Fitting a two-helix minibinder to calglandulin

Calglandulin presents a mixed chemical problem: a largely helical surface on which methionines, leucines and phenylalanines lie among many acidic residues. A partner must cover the nonpolar patches while accommodating the charges beside them. Here a 65-residue minibinder is mutated against this site, and each mutant is compared with the parent sequence, meaning the best design so far. All structures and binding effects are computed; none is measured.

Target sequence: MTPARRKEADQLTEEQIAEFKEAFSLFDKDGDGTITTKELGTVMRSLGQNPTEAELQDMINEVDADGNGTIDFPEFLTMMARKMKDTDSEEEIREAFRVFDKDGNGYISSAELRHVMTNLGEKLTDEEVDEMIREADIDGDGQVNYEEFVQMMTAK

Starting binder: SLKRLIFRYRIYRALLRLAMRELRESDSDDDDDSDKRIKILFNIFSLAAKALETLREIKREIRNQ

The predicted pose of the binder on its target:
């Protein structure tokens, strides 16, 4: 856990609340203060997912404290703040790296990246995979180590 | 850089697909999995938000080119 996140999570900063409100607005297309299955479905499909209507309903129902079939901003904020408290952002990036470093040797090769992306349903060409490796690979050895991965995910 | 943002977006999308797969494998027929499912859902919403924010940054970079 980062000390900065713990301090801010005790009384979520104005900045964090604004970030979550902006994120909420990405789901709440109508701006009526709620997220419906229709809006959630639109967002998920825009990100290349294809959830069924039953899955969308399940997602809403699990968060919907008052059972009215929608998620309002207070419910969304509570869920997102809880996620931040439960997970160290450094550990989140390390877990992400482990998804791609199947051999656990501390490096992601182009073959591993292609394999994992294909297995997960992200259809990248060989050139797109090679470009990802080239962009992250500072020392030019054709692989991405943990430090390089962190830089790619966190550099401003 | 635009290429870094595209890398990040592709990673977030892949992780989102993994989280969706995990949700499907935890099927709601078993009430005992409720706590696990809520944690997966937290992750899905978080990854979706991160992917959308990265996509916004990509679009902004393209407009500025």
């Amino acid at each position: 856990m980062t000390p900065a996140r713990r301090k801010e999570a005790d009384q979520l900063t104005e900045e964090q609340i604004a970030e979550f409100k902006e994120a909420f607005s990405l789901f709440d297309k109508d701006g009526d203060g709620t997220i419906t299955t229709k809006e959630l479905g639109t967002v998920m499909r825009s990100l290349g997912q294809n959830p069924t209507e039953a899955e969308l309903q399940d997602m809403i129902n699990e968060v919907d404290a008052d059972g009215n079939g929608t998620i309002d901003f207070p419910e969304f904020l509570t869920m997102m703040a809880r996620k931040m408290k439960d997970t160290d952002s450094e550990e989140e990036i390390r877990e992400a790296f482990r998804v791609f470093d199947k051999d656990g040797n501390g490096y992601i090769s182009s073959a591993e990246l292609r394999h994992v992306m294909t297995n997960l349903g992200e259809k990248l060409t060989d050139e797109e995979v090679d470009e990802m490796i080239r962009e992250a690979d500072i020392d030019g050895d054709g692989q991405v180590n943990y430090e390089e991965f962190v830089q790619m995910m966190t550099a401003k | 850089s635009l290429k870094r943002l595209i890398f990040r977006y592709r990673i977030y999308r892949a992780l989102l697909r993994l989280a969706m797969r995990e949700l499907r494998e935890s099927d709601s027929d078993d009430d005992d999995d409720s706590d696990k499912r809520i944690k997966i859902l937290f992750n899905i919403f978080s990854l979706a938000a991160k992917a959308l924010e990265t996509l916004r940054e990509i679009k902004r970079e393209i407009r500025n080119q």

Mutated positions always belong to the binder, and the residues they contact belong to the target. The binder's first helix includes positions 3 to 24, and its second includes positions 37 to 56.

The first mutant combines F7L, L16R, A48S and R56Y. In the parent, F7 lies among target M132, A136, F149, M152 and M153, L16 meets M44, L47 and Q49, A48 touches F27, and R56 pairs with E22. Predicted engagement is reduced. The binder adopts a different pose, with R16 paired to target E19. Placing a charge in a nonpolar contact may drive the move, although no mutation is isolated.

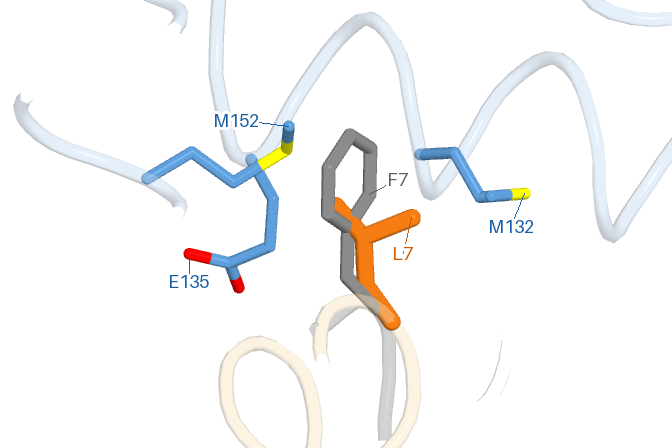
F7L near target M132, E135 and M152, with the old binder laid onto the new pose; in close-ups the old side chain is gray, the new one orange and target residues blue. These views use one predicted model apiece and draw its polar contacts as dashes; only those that persist from model to model count as bonds in the text.

R8L and I38L replace an arginine that hydrogen-bonds to the target backbone at M152, M153 and A155, and an isoleucine resting on E62. If the binder takes on both, engagement will likely be preserved. L8 still touches M153, and binder R4 picks up backbone bonds to M152 and A155, perhaps compensating. The parent stays.

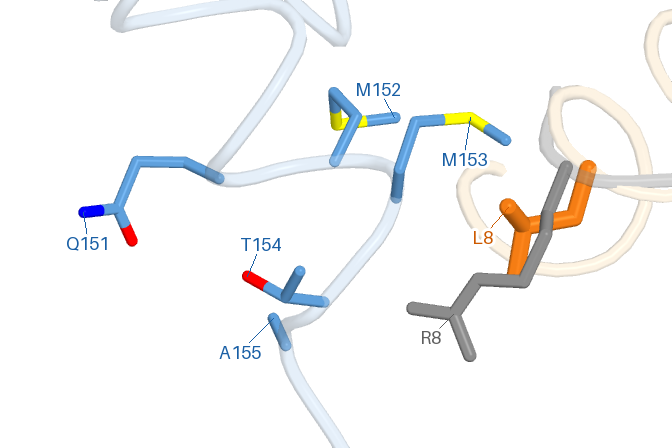
R8L beside target residues Q151 to A155.

Next come K3F, F7M, R13Y and F45Y. Binder K3 and R13 form salt bridges with target E131 and E122, F7 occupies its methionine-rich patch, and F45 sits among F27, L40, I71, F76 and M79. In the model, the set seems to hurt binding badly. Both salt bridges disappear, and Y45 bonds to the M59 backbone but leaves L40 and F76. Lost charge pairing and poorer packing may both contribute.

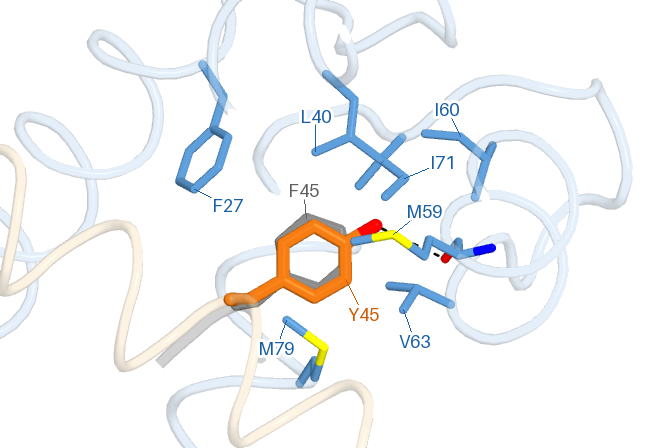
F45Y with target F27, L40, M59, I71 and M79.

F7V, Y12V, A14F and F42W alter F7 along with residues touching target M153, M117, and M79 and K83, respectively. The computed verdict is strongly detrimental. The valines reach less of the target, while F14 and W42 reach more. The added bulk may disturb the seating of the helices.

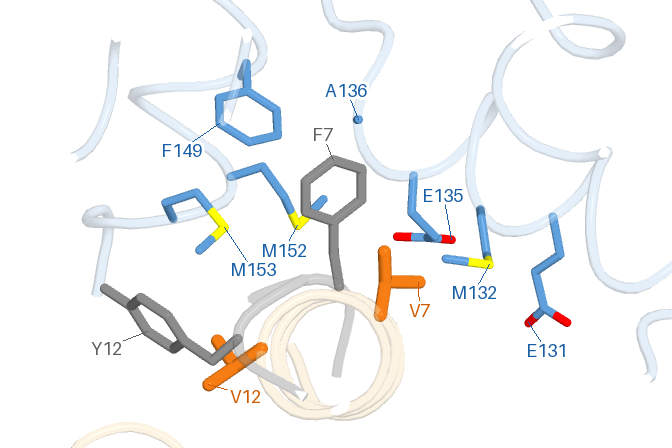
F7V and Y12V near target M132, F149, M152 and M153.

L18W and L52Y enlarge two leucines, one against target V99 and L120, the other against L26, V43 and L47. The mutant is predicted to underperform the parent. W18 finds no new partners, and Y52 bonds to K29 but loses V43, suggesting that the larger rings fit no better here.

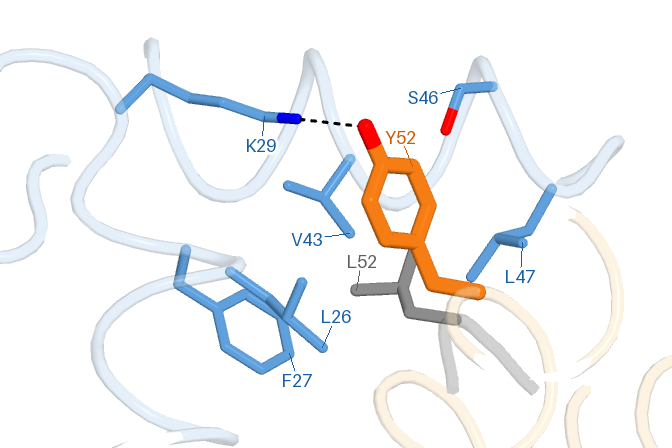
L52Y with target L26, K29, V43 and L47.

R8Q, R13Q, R21Q and R24K replace arginines that engage, in order, the target backbone around M153, E122 and the L47 backbone, N119, and E55. In a word, the prediction is worse. Q8 and Q13 keep some backbone bonding, but Q21 and K24 scarcely reach the target. The combined loss of polar contacts, including salt bridges to E122 and E55, is a plausible cause.

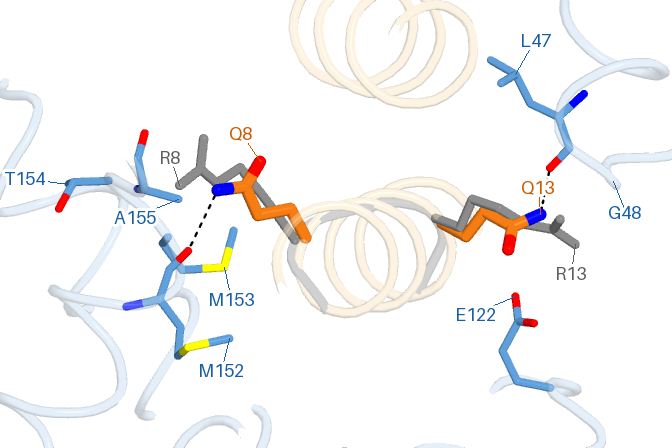
R8Q and R13Q near target L47, E122, M152 and M153.

L41I and F45W change a leucine lying on target M59 and E62 and the phenylalanine in the pocket around F27. Predicted engagement is improved. I41 adds D58, while W45 keeps the old partners, extends to I35, M59, I60 and V63, and hydrogen-bonds to the M59 backbone. The indole probably fills the pocket more completely while satisfying its NH group, though the mutations are not tested separately. Both enter the parent sequence.

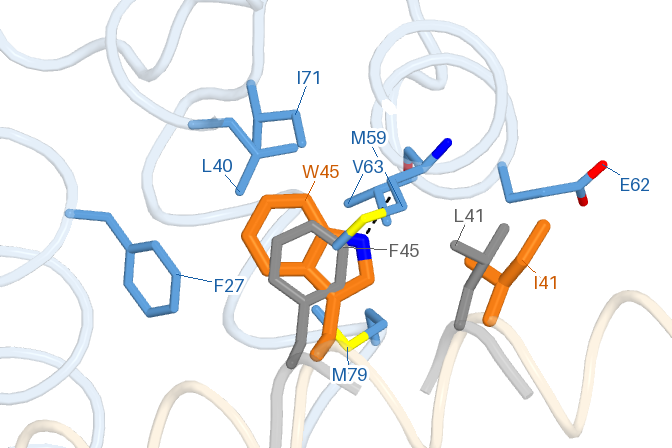
F45W and L41I with target F27, L40, M59, E62, V63, I71 and M79.

F7K and R56K put lysines in place of the ring near target M132 and the arginine paired with E22. With these, engagement is expected to be preserved. K56 keeps its salt bridge, and K7 turns toward E131 and pairs with E135. Position 7 apparently can trade nonpolar burial for the acidic rim. The parent is unchanged.

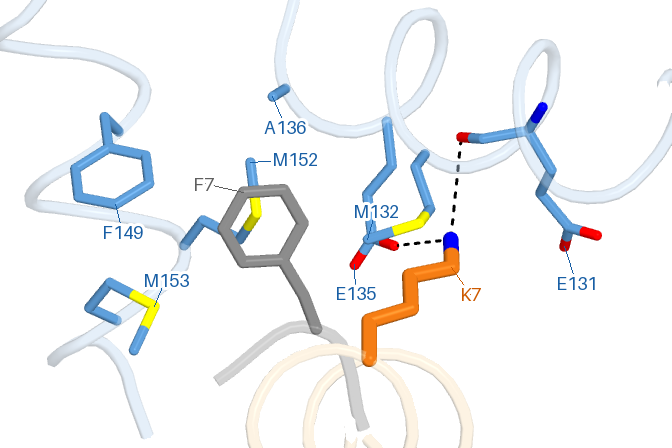
F7K with target E131, M132, E135 and F149.

R4E and R24A remove arginines that contact target M152, A155 and K156, and N50 and E55, respectively. The pair seems binding-neutral in the model and is not retained. E4 lies near the like-charged E135, and A24 hardly touches E55. The contacts do not explain why this costs so little, but neither arginine appears essential.

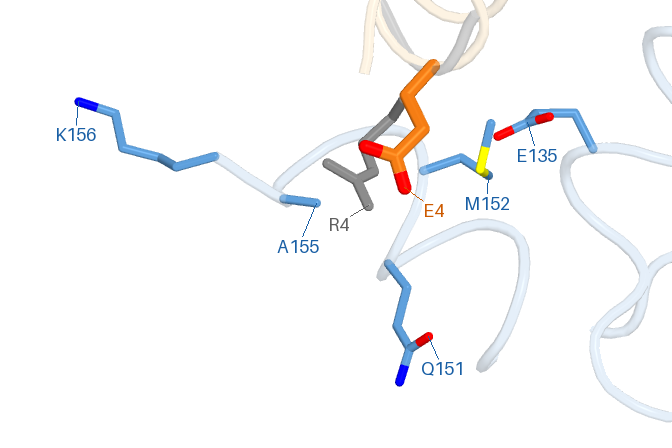
R4E near target E135, M152, A155 and K156.

R8Y, A14S, R21K and R37G affect R8's backbone bonds, A14's contact with target M117, R21's now marginal contact with N119 and L120, and R37's salt bridge to D58. The predicted verdict is severely detrimental. No reliable pose emerges, so new contacts cannot be read. Glycine may weaken the second helix, and serine may suit M117 poorly.

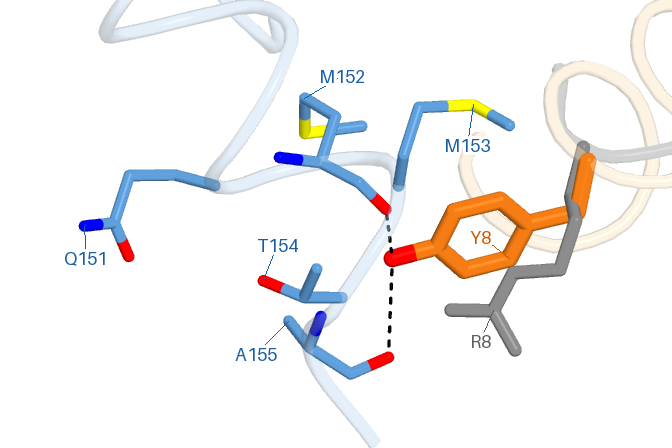
R8Y and target residues Q151 to A155.

Another mutant carries R8A, I11P, R24F and I44V. Besides the two arginines, it changes I11, which nestles among target F100, M132, F149 and M153, and I44, which touches M59. It is computed to fall far below the parent, and its placement is uncertain. Proline is the natural suspect, since it interrupts helical hydrogen bonding at a well-packed position.

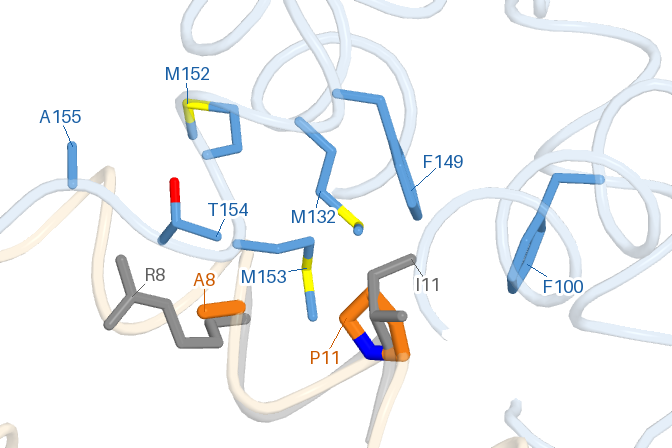
I11P and R8A near target F100, M132, F149 and M153, with the variant laid onto the earlier design's pose.

F7M, R10Y, I11Y and L52F change the nonpolar residues facing target M132 and L26, together with R10, which pairs with E128. The prediction, put briefly, is worse. Y10 exchanges the salt bridge for a hydrogen bond, Y11 reaches L113, and M7 withdraws from F149 and M153. Tyrosine at 11 may crowd its neighbors despite its wider contact.

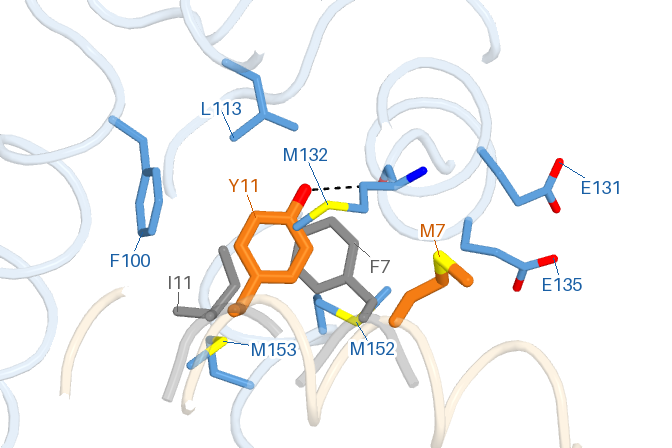
I11Y and F7M with target F100, L113, M132 and M153.

A51P and E53D replace an alanine against target L47 and a glutamate that only grazes L26. Modelled engagement is reduced. P51 still touches L47, while D53 sits near the acidic E22. Helix strain, charge repulsion or both could be responsible.

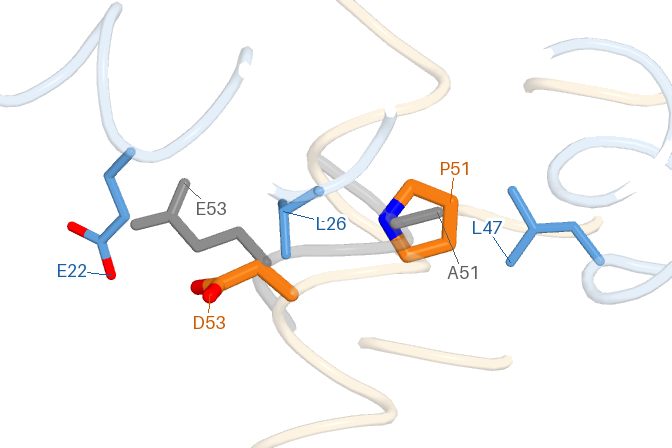
E53D and A51P with target E22, L26 and L47.

S1K, R4K, R24F and E53Y change two residues with marginal contacts, S1 at target E135 and E53 at L26, and the arginines bonded to the K156 and N50 backbones. Engagement will likely be impaired. K1 finds no steady partner, K4 lies on E135 and M152, and the aromatic rings make only glancing contact. Since losing both arginines was tolerated earlier, the cause is unclear.

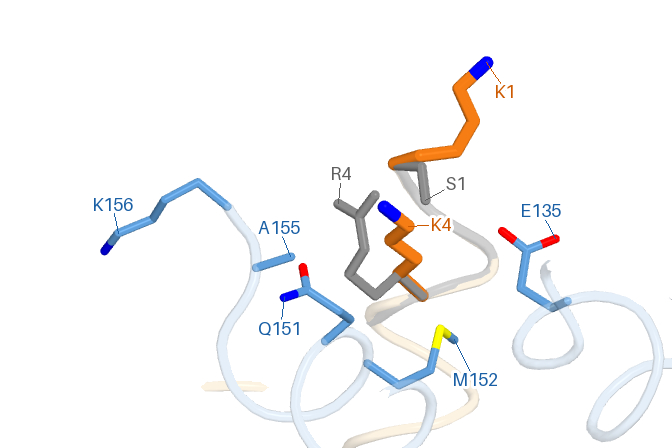
R4K and S1K near target E135, M152, A155 and K156.

I11V and Y12I trim the isoleucine near target F100 and the tyrosine on M153. The pair seems neutral for predicted binding. V11 loses M132 but keeps F100, F149 and M153, and I12 still meets M153. Smaller aliphatic groups appear sufficient here, and the parent stays.

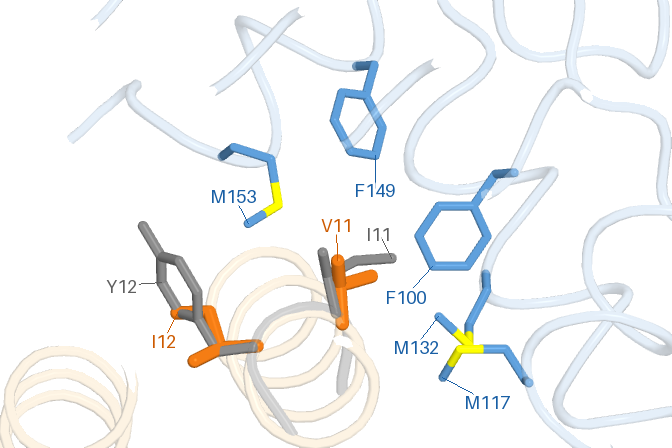
I11V and Y12I with target F100, M132, F149 and M153.

I38R, S46Y, L52A and E53L all fall on the second helix. Binder I38 and E53 barely reach target E62 and L26, S46 touches K83, and L52 lies against L26, F27, V43 and L47. The computed verdict is beneficial. R38 settles on E62, Y46 spreads across F20, M80, K83, M84 and E92, and L53 covers E19, E22, A23 and L26, while A52 largely lets go. Newly covered surface, and removal of an acid near target glutamates, plausibly outweigh that loss. All four are carried forward, with individual contributions unresolved.

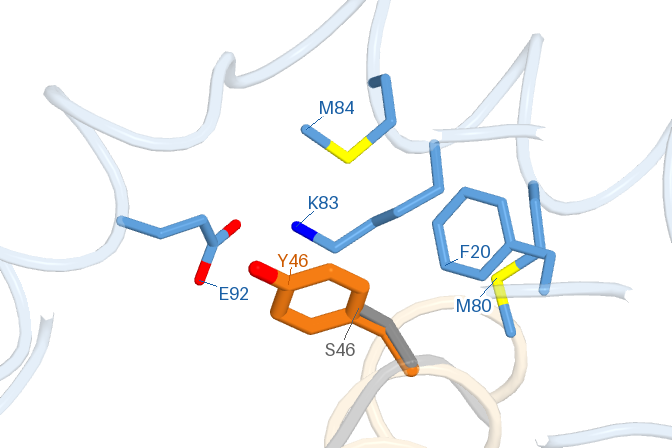
S46Y with target F20, M80, K83, M84 and E92.

F7Y, R13L, Y46K and R56Q alter F7's nonpolar contact, the salt bridges to target E122 and E22, and the tyrosine on F20 and M80. The mutant is predicted to underperform the parent by a wide margin. The pose changes, leaving Y7 without steady contact and K46 beside M153. Losing packing and charge pairs together may leave the original orientation too little support.

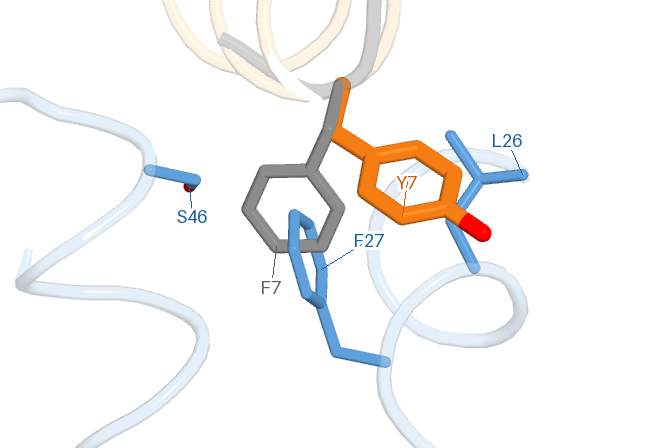
F7Y near target L26, F27 and S46, with the old binder laid onto the new pose.

L23Y and R56E replace a leucine on target E55 and reverse the charge facing E22. In a word, the prediction is neutral. Y23 hydrogen-bonds to D58, E56 lies on L26, and binder R60 takes over the salt bridge to E22, which probably cushions the reversal. Neither mutation is retained.

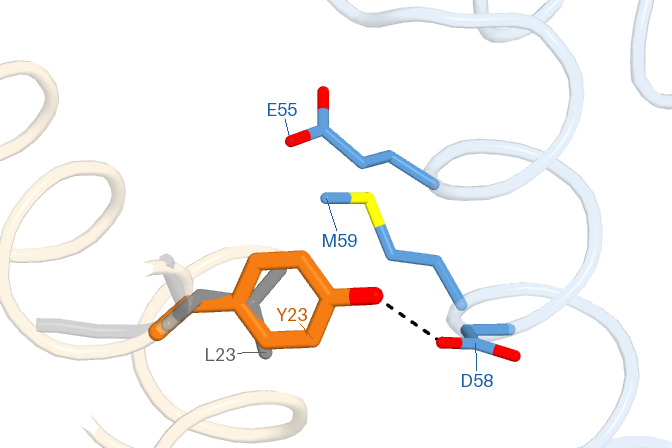
L23Y with target E55, D58 and M59.

The best design overall carries I38R, L41I, F45W, S46Y, L52A and E53L. It is predicted to bind far better than the starting sequence, with a confidently modelled interface.

Final binder: SLKRLIFRYRIYRALLRLAMRELRESDSDDDDDSDKRRKIIFNIWYLAAKAALTLREIKREIRNQ

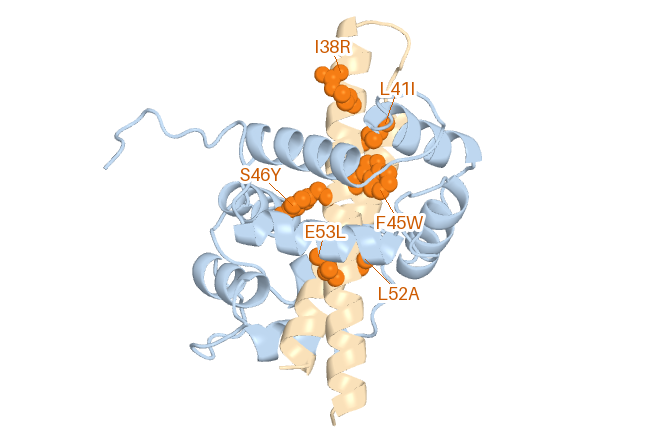
The whole final complex, with the target pale blue, the binder pale orange and side chains that differ from the start as orange spheres.

The predictions favor a binder that covers calglandulin's nonpolar patches with side chains of matching size. On the second helix, the favored set has tryptophan at 45 in the pocket lined by target F27, M59 and I71, isoleucine beside it at 41, tyrosine at 46 over F20 and M80, and leucine at 53 against A23 and L26, accompanied by alanine at 52 and arginine at 38. On the first helix, position 11 suits a branched aliphatic residue, small A14 and leucines 15, 16 and 18 supply further packing, and position 7 accepts phenylalanine or lysine.

Around these contacts, the models favor basic residues facing acids, notably binder R10 opposite target E128 and R13 opposite E122, while the arginines at 4, 8, 24 and 56 appear replaceable in some combinations. They disfavor mutants that put proline or glycine in the helices, add rings at 11, 14, 18 or 52, or strip several polar contacts including that of R13. Because every mutation is tested in company, these preferences hold more firmly for the combinations than for any single residue.